The target is RbcX from an unclassified Prasinovirus, a member of a chaperone family known for helping RuBisCO assemble. The site is mostly helical, with aromatic and aliphatic side chains set among polar ones and a basic loop alongside.

Target sequence: MVYRSLNSFTGSLSINRVDKRKRIITRSESQPNYAYSDQTFDDVNTMLVKYFTFRSVQYTINQVYETDPSLMKLEFNWLIDFANEHKPSSGDPFIEALYESGKPELANRIMANRDGLMRQWIHEITSTGGLDAGIAMTKHNMDLSIKQLDKSLNLAIEPSKSMDEV

Starting minibinder, 89 residues: DRRRRRRARELRKELEELAEEIMERIRKYRRRPMSEEEREELFELIEEMKELAQELLELIMEGGFEDDPEDYDAFLYILAFLLAISRVA

Folding the sequences together gives this model.
């Protein structure tokens, strides 16, 4: 903490930490065989599946509670206990465990809610319609990031970045 | 858990710093082709961002089903950013 106030070189600190990780990519075969962008896309999709499985359980619990809380308390409590044991964070294995436990209607409902929540999020980040504060902020931040990239391209292409624009 | 929320806040800060550094490198490399060393460094930053995003995801899901979904906006922003850079890089 103390030396932080004397030297705030955040960028070099981040770089050093990354370089020291020594995350060896030992594919050693030609990396161009598949683009790094494809791997990142797949890794992010995996995280989205796990996230939206978790979110779908949360959403489904709220649906059951709002529909008829007196009749649904046993299934509501069962789902909570099941989710604490099997962790929706696993994604598809959680859905499979629901089927194996004899709950195919609940599994189908959670899969449908998962798909719906993901489609809603994709719609919000790719369009200007259907705003709520959290989703609108995510789209806004993404648009700003894209605009910053475009501005950097313009600056990099125009050598006027040299001395003209002073 | 309060320690979980504290760690999640720290992860969000680290993720934001990584995003800024990645953008700075992308801007620089658009003026000229990346060397292989520069490309490896960029990949390491993206890998670190994915690892931290995975850790943040795990913390979110440990919080249980009573958390406010609004608290997940930073995580979803990071995933949208990673999707965007996967289309560019």
């Amino acid at each position: 903490m103390v030396y932080r106030s004397l030297n705030s070189f955040t960028g070099s600190l981040s770089i050093n930490r990354v370089d020291k990780r020594k995350r060896i990519i030992t594919r050693s075969e030609s990396q161009p065989n598949y683009a790094y962008s494809d791997q990142t896309f797949d890794d992010v999709n995996t995280m989205l599946v796990k996230y939206f499985t978790f979110r779908s359980v949360q959403y489904t619990i709220n649906q059951v509670y709002e529909t008829d809380p007196s009749l649904m308390k046993l299934e509501f409590n069962w789902l909570i206990d099941f989710a604490n044991e099997h962790k929706p964070s696993s994604g598809d294995p959680f859905i499979e465990a629901l089927y194996e436990s004899g709950k195919p209607e609940l599994a189908n409902r959670i899969m449908a809610n998962r798909d719906g929540l993901m489609r809603q999020w994709i719609h919000e980040i790719t369009s200007t319609g259907g705003l709520d504060a959290g989703i609108a902020m995510t789209k806004h931040n993404m648009d700003l990031s894209i605009k910053q990239l475009d501005k950097s391209l313009n600056l990099a292409i125009e050598p006027s970045k040299s001395m003209d624009e002073v | 858990d309060r320690r979980r929320r504290r760690r999640a806040r720290e992860l969000r800060k680290e993720l934001e710093e990584l995003a800024e550094e990645i953008m700075e490198r992308i801007r620089k490399y658009r003026r000229r082709p990346m060397s292989e060393e520069e490309r490896e460094e960029l990949f390491e930053l993206i890998e670190e961002m994915k690892e931290l995003a995975q850790e943040l995801l795990e913390l979110i899901m440990e919080g249980g089903f009573e958390d406010d979904p609004e608290d997940y906006d930073a995580f979803l922003y990071i995933l949208a950013f990673l999707l965007a850079i996967s289309r560019v890089a």

At the start, the binder's second helix lies along target Y36, T40, D43, M47, Y51 and F54, and the following loop reaches target Q58. Its third helix covers target F41, V44, L48, Y51 and W121, while its first meets target Q148 and L149. Each step makes a change to the template, meaning the best design so far. All structures and effects on binding here are computational predictions, and none has been measured.

## Step 1: F65Y

Once F65Y is introduced, the predicted interaction stays about the same. In the binder's loop, F65 rests against target F54, V57, Q58, I61, A83 and P88, with a backbone hydrogen bond to Q58. Tyrosine keeps all of this except I61, while binder E44 loses target V18 as the pose shifts. Either ring seems to serve, and the template keeps F65.

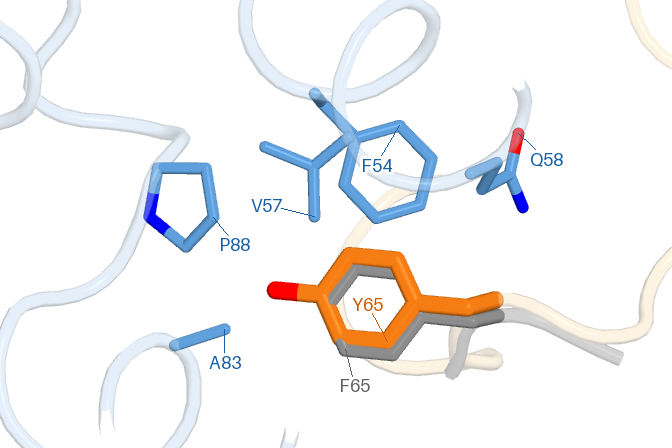
F65Y beside target F54, V57, Q58, A83 and P88, with the old side chain gray, the new one orange and target residues blue. These views use one predicted model apiece and draw its polar contacts as dashes; the description keeps to bonds found in a majority of the models.

## Step 2: E51A

Should E51A be adopted, the target is expected to be held about equally tightly. Neither glutamate nor alanine at this second-helix position makes a lasting target contact. Binder S86 loses its backbone hydrogen bond to target S37 without evident cost. The template is unchanged.

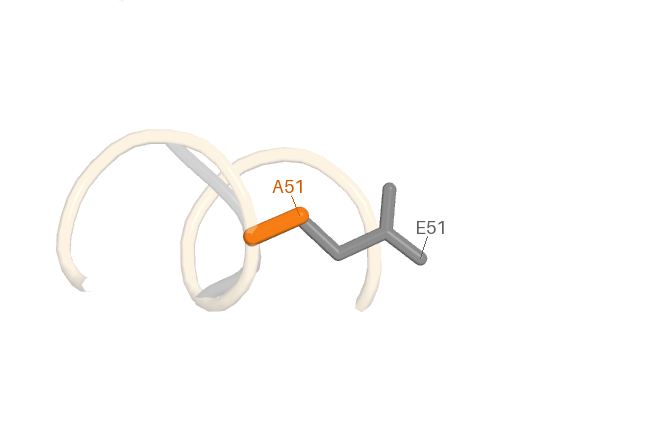
E51A, with no target residue near enough to draw.

## Step 3: R27K

Applied to the template, R27K is roughly binding-neutral in the prediction. The change preserves a positive charge on the first helix, and neither side chain steadily engages the target, which probably explains the indifference. The binder keeps R27.

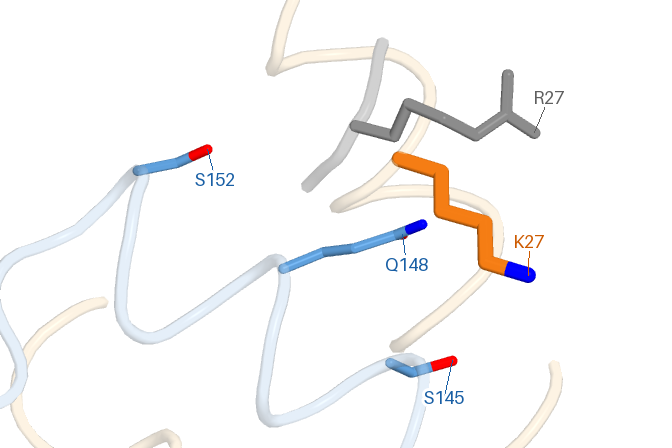
R27K with target S145, Q148 and S152.

## Step 4: E51D

The E51D variant is compared with the template, and its computed binding is about equivalent. The shorter acid, like the longer one, finds no consistent partner. In the shifted pose, binder E47 is no longer close to the like charge of target D43, but binder S86 also stops packing against target S37. The change is not kept.

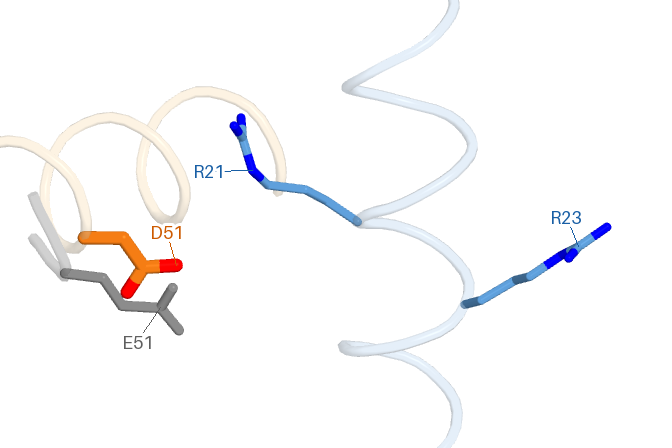
E51D with target R21 and R23.

## Step 5: L57R

Once L57R is introduced, the predicted interaction weakens sharply. Binder L57, on the second helix, sits against target M47 and Y51, a nonpolar surface likely to be a poor home for a long, charged side chain. The variant cannot be placed on the target with confidence, so its new contacts are unknown. Leucine stays.

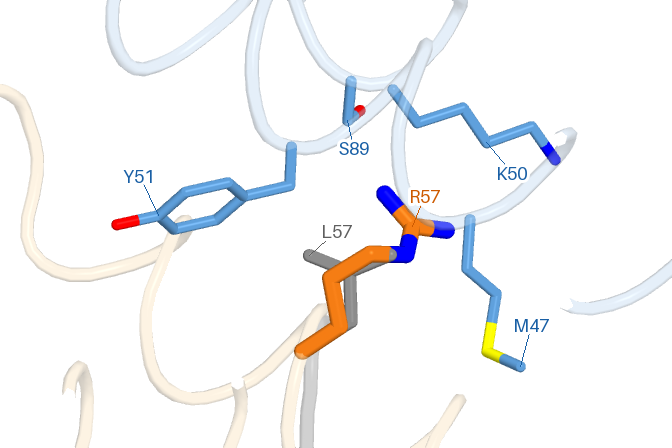
L57R laid onto the template's pose, with target M47, K50, Y51 and S89.

## Step 6: M23Q

Should M23Q be adopted, the target is predicted to be held more tightly. On the binder's first helix, methionine leans on target Q148, whereas glutamine only grazes target N141, and the pose shifts. An amide may suit this polar stretch better, but so faint a contact does not explain the gain. M23Q enters the template.

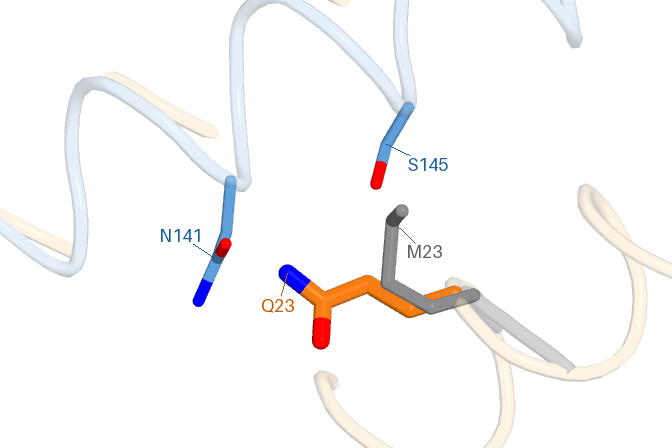
M23Q with target N141 and S145.

## Step 7: E40L

Applied to the new template, E40L is modelled as about neutral for binding. The second-helix glutamate just brushes target T26, and leucine finds nothing to settle against. Elsewhere, binder L82 gains contact with target T40 while binder E47 loses its hydrogen bond to target Y36, perhaps an even trade. The template keeps E40.

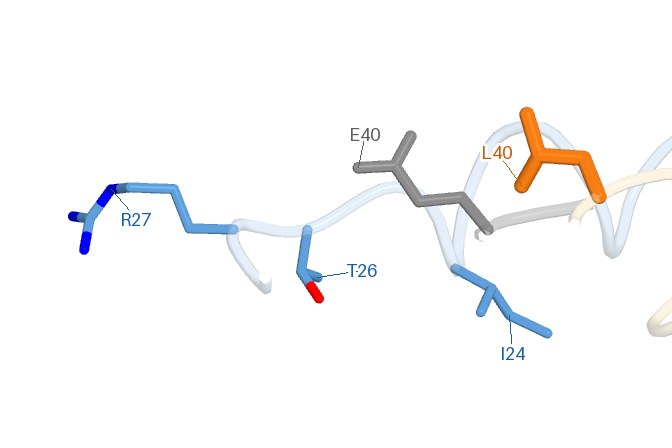
E40L with target I24, T26 and R27.

## Step 8: L83F

Set against the template, the L83F variant is predicted to bind worse. Leucine on the third helix touches both target F41 and V44, but phenylalanine retains only F41. Binder L79 also loses target V44, and binder F65 loses target I61. The ring is probably too bulky here and disturbs the wider fit, so leucine stays.

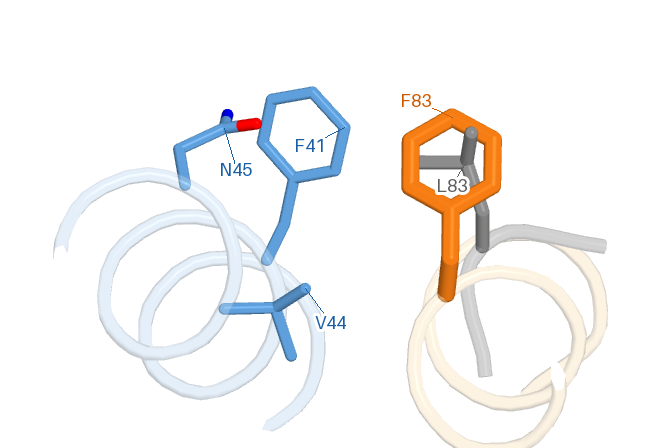
L83F with target F41, V44 and N45.

## Step 9: R27F

With R27F introduced, the modelled interaction persists essentially unaltered. Phenylalanine reaches from the first helix to target Q148, where arginine had no stable contact. A ring against a polar side chain may simply offer little, and the change is left behind.

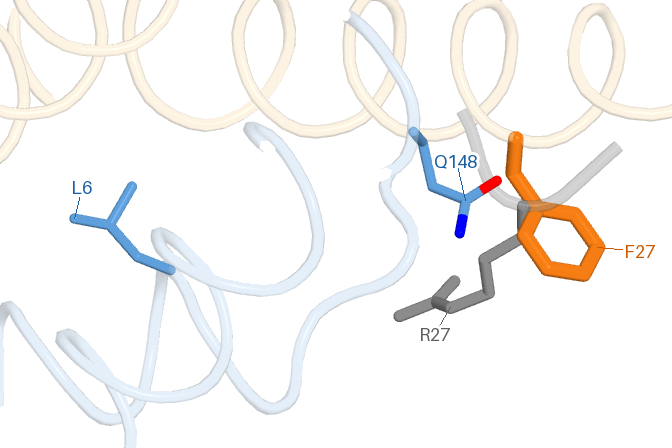
R27F with target L6 and Q148.

## Step 10: S86A

Should S86A be adopted, the predicted hold on the target is much the same. Near the end of the third helix, serine lies against target T40 and F41, and alanine keeps only T40. The hydroxyl appears dispensable, but with no gain the template retains serine.

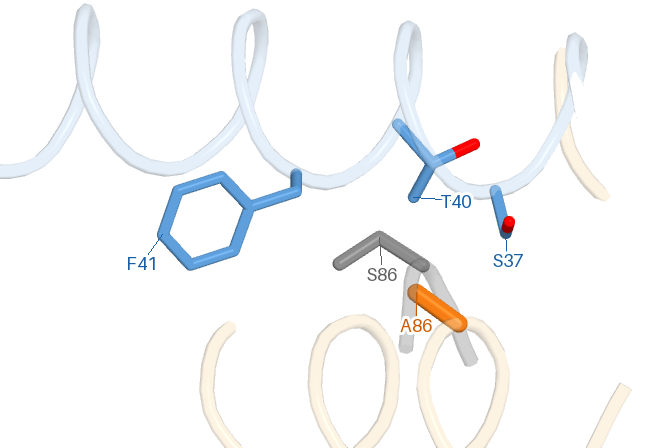
S86A with target S37, T40 and F41.

## Step 11: L57I

Applied to the template, L57I strongly disfavors predicted binding. Isoleucine still meets target M47 and Y51, but the pose shifts, and packing is lost between binder K50 and target D43 and between binder A53 and target M47. Branching next to the backbone may alter how the second helix sits. Together with L57R, this suggests that the position needs leucine's shape as well as its nonpolar character. The change is dropped.

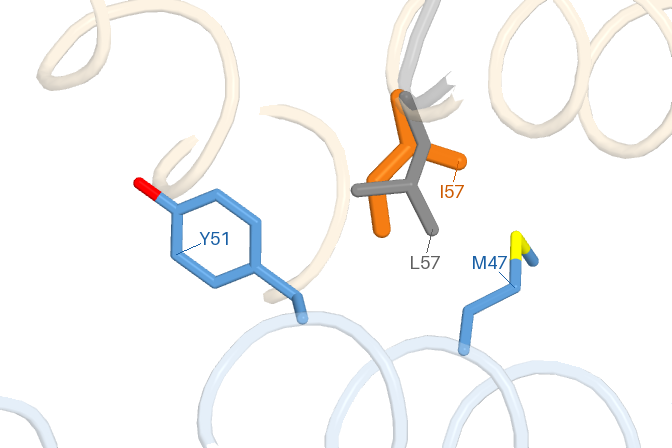
L57I with target M47 and Y51.

## Step 12: L76V

The L76V variant is compared with the template, and its computed binding is worse. Both side chains reach from the third helix to target Y51 and W121, so the partners alone do not explain the loss. Valine is shorter and less comfortable in a helix, and plausibly fits these rings less snugly. The template keeps L76.

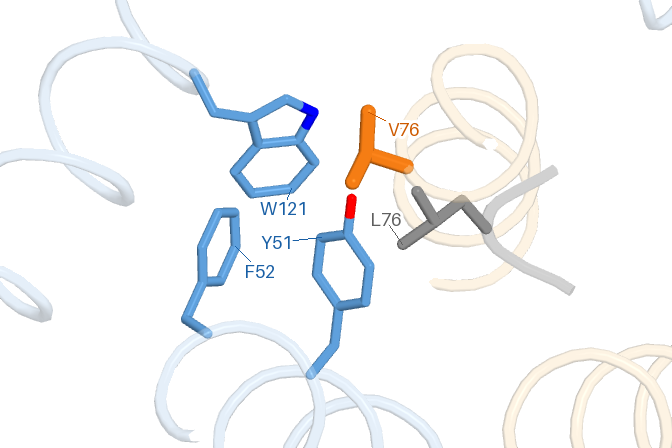
L76V with target Y51, F52 and W121.

## Step 13: E66R

Once E66R is introduced, the predicted interaction weakens. The glutamate in the binder's loop makes only glancing contact with target Q58, and arginine has no regular partner. Reversing the charge might unsettle the loop that carries binder F65, though the contacts give no clear cause. Glutamate stays.

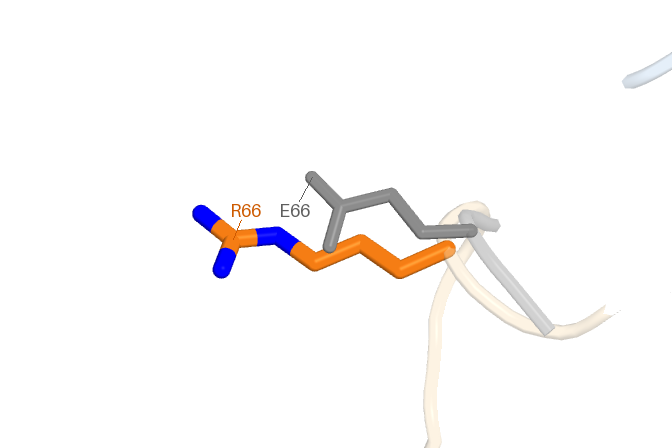
E66R, with no target residue close enough to show.

## Step 14: E44A

Should E44A be adopted, the target is expected to be held about as tightly as before. In the current template this second-helix glutamate only skims target I25, so alanine, which makes no persistent contact, apparently has little to lose. The change is not carried forward.

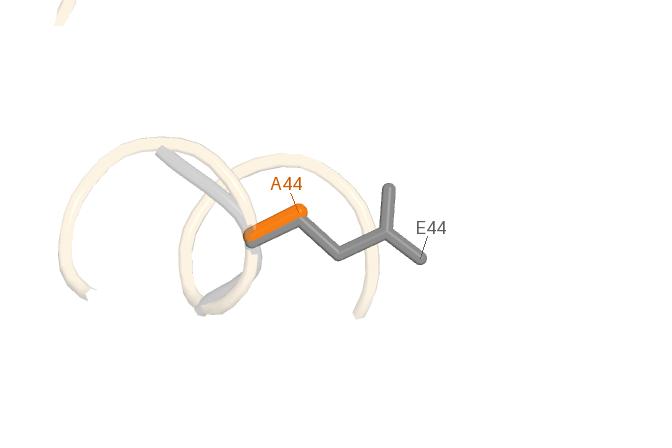
E44A, with no target residue within drawing range.

## Step 15: M61F

Applied to the template, M61F favors predicted binding. Methionine, late in the second helix, touches target K50, F54 and S89. Phenylalanine keeps these and adds target Y51, while binder L83 gains target W121 as the pose adjusts. A broad, rigid ring likely complements this aromatic patch better than a flexible chain does. M61F joins the template.

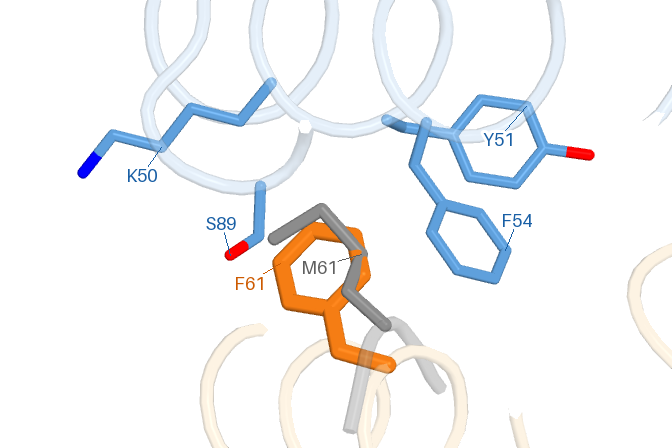
M61F with target K50, Y51, F54 and S89.

## The resulting design

The best design is M23Q+M61F. Its interface is modelled with confidence, and its predicted binding is far better than that of the start.

Final sequence: DRRRRRRARELRKELEELAEEIQERIRKYRRRPMSEEEREELFELIEEMKELAQELLELIFEGGFEDDPEDYDAFLYILAFLLAISRVA

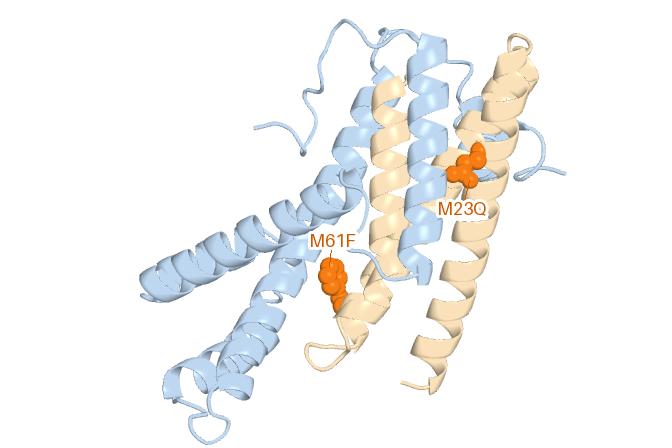
The final complex, with the target pale blue, the binder pale orange and the side chains changed by M23Q+M61F as orange spheres.

## What this target wants

The predictions favor closely fitted nonpolar side chains along target F41, V44, M47, Y51, F54 and W121. Leucine is preferred at binder positions 57, 76 and 83 over the replacements tried, and phenylalanine over methionine at 61. Binder position 65 accepts phenylalanine or tyrosine. Binder Y72, F75 and L79 extend this surface, and binder K50 forms a salt bridge with target D43, although none of these is tested by a change.

Away from that core, glutamine is favored over methionine at binder position 23, for reasons that remain unclear, while the changes tried at 27, 40, 44, 51 and 86 make little difference. The predictions argue most strongly against arginine or isoleucine at binder position 57, and also against shortening 76 to valine, enlarging 83 to phenylalanine, or replacing the glutamate at 66 with arginine.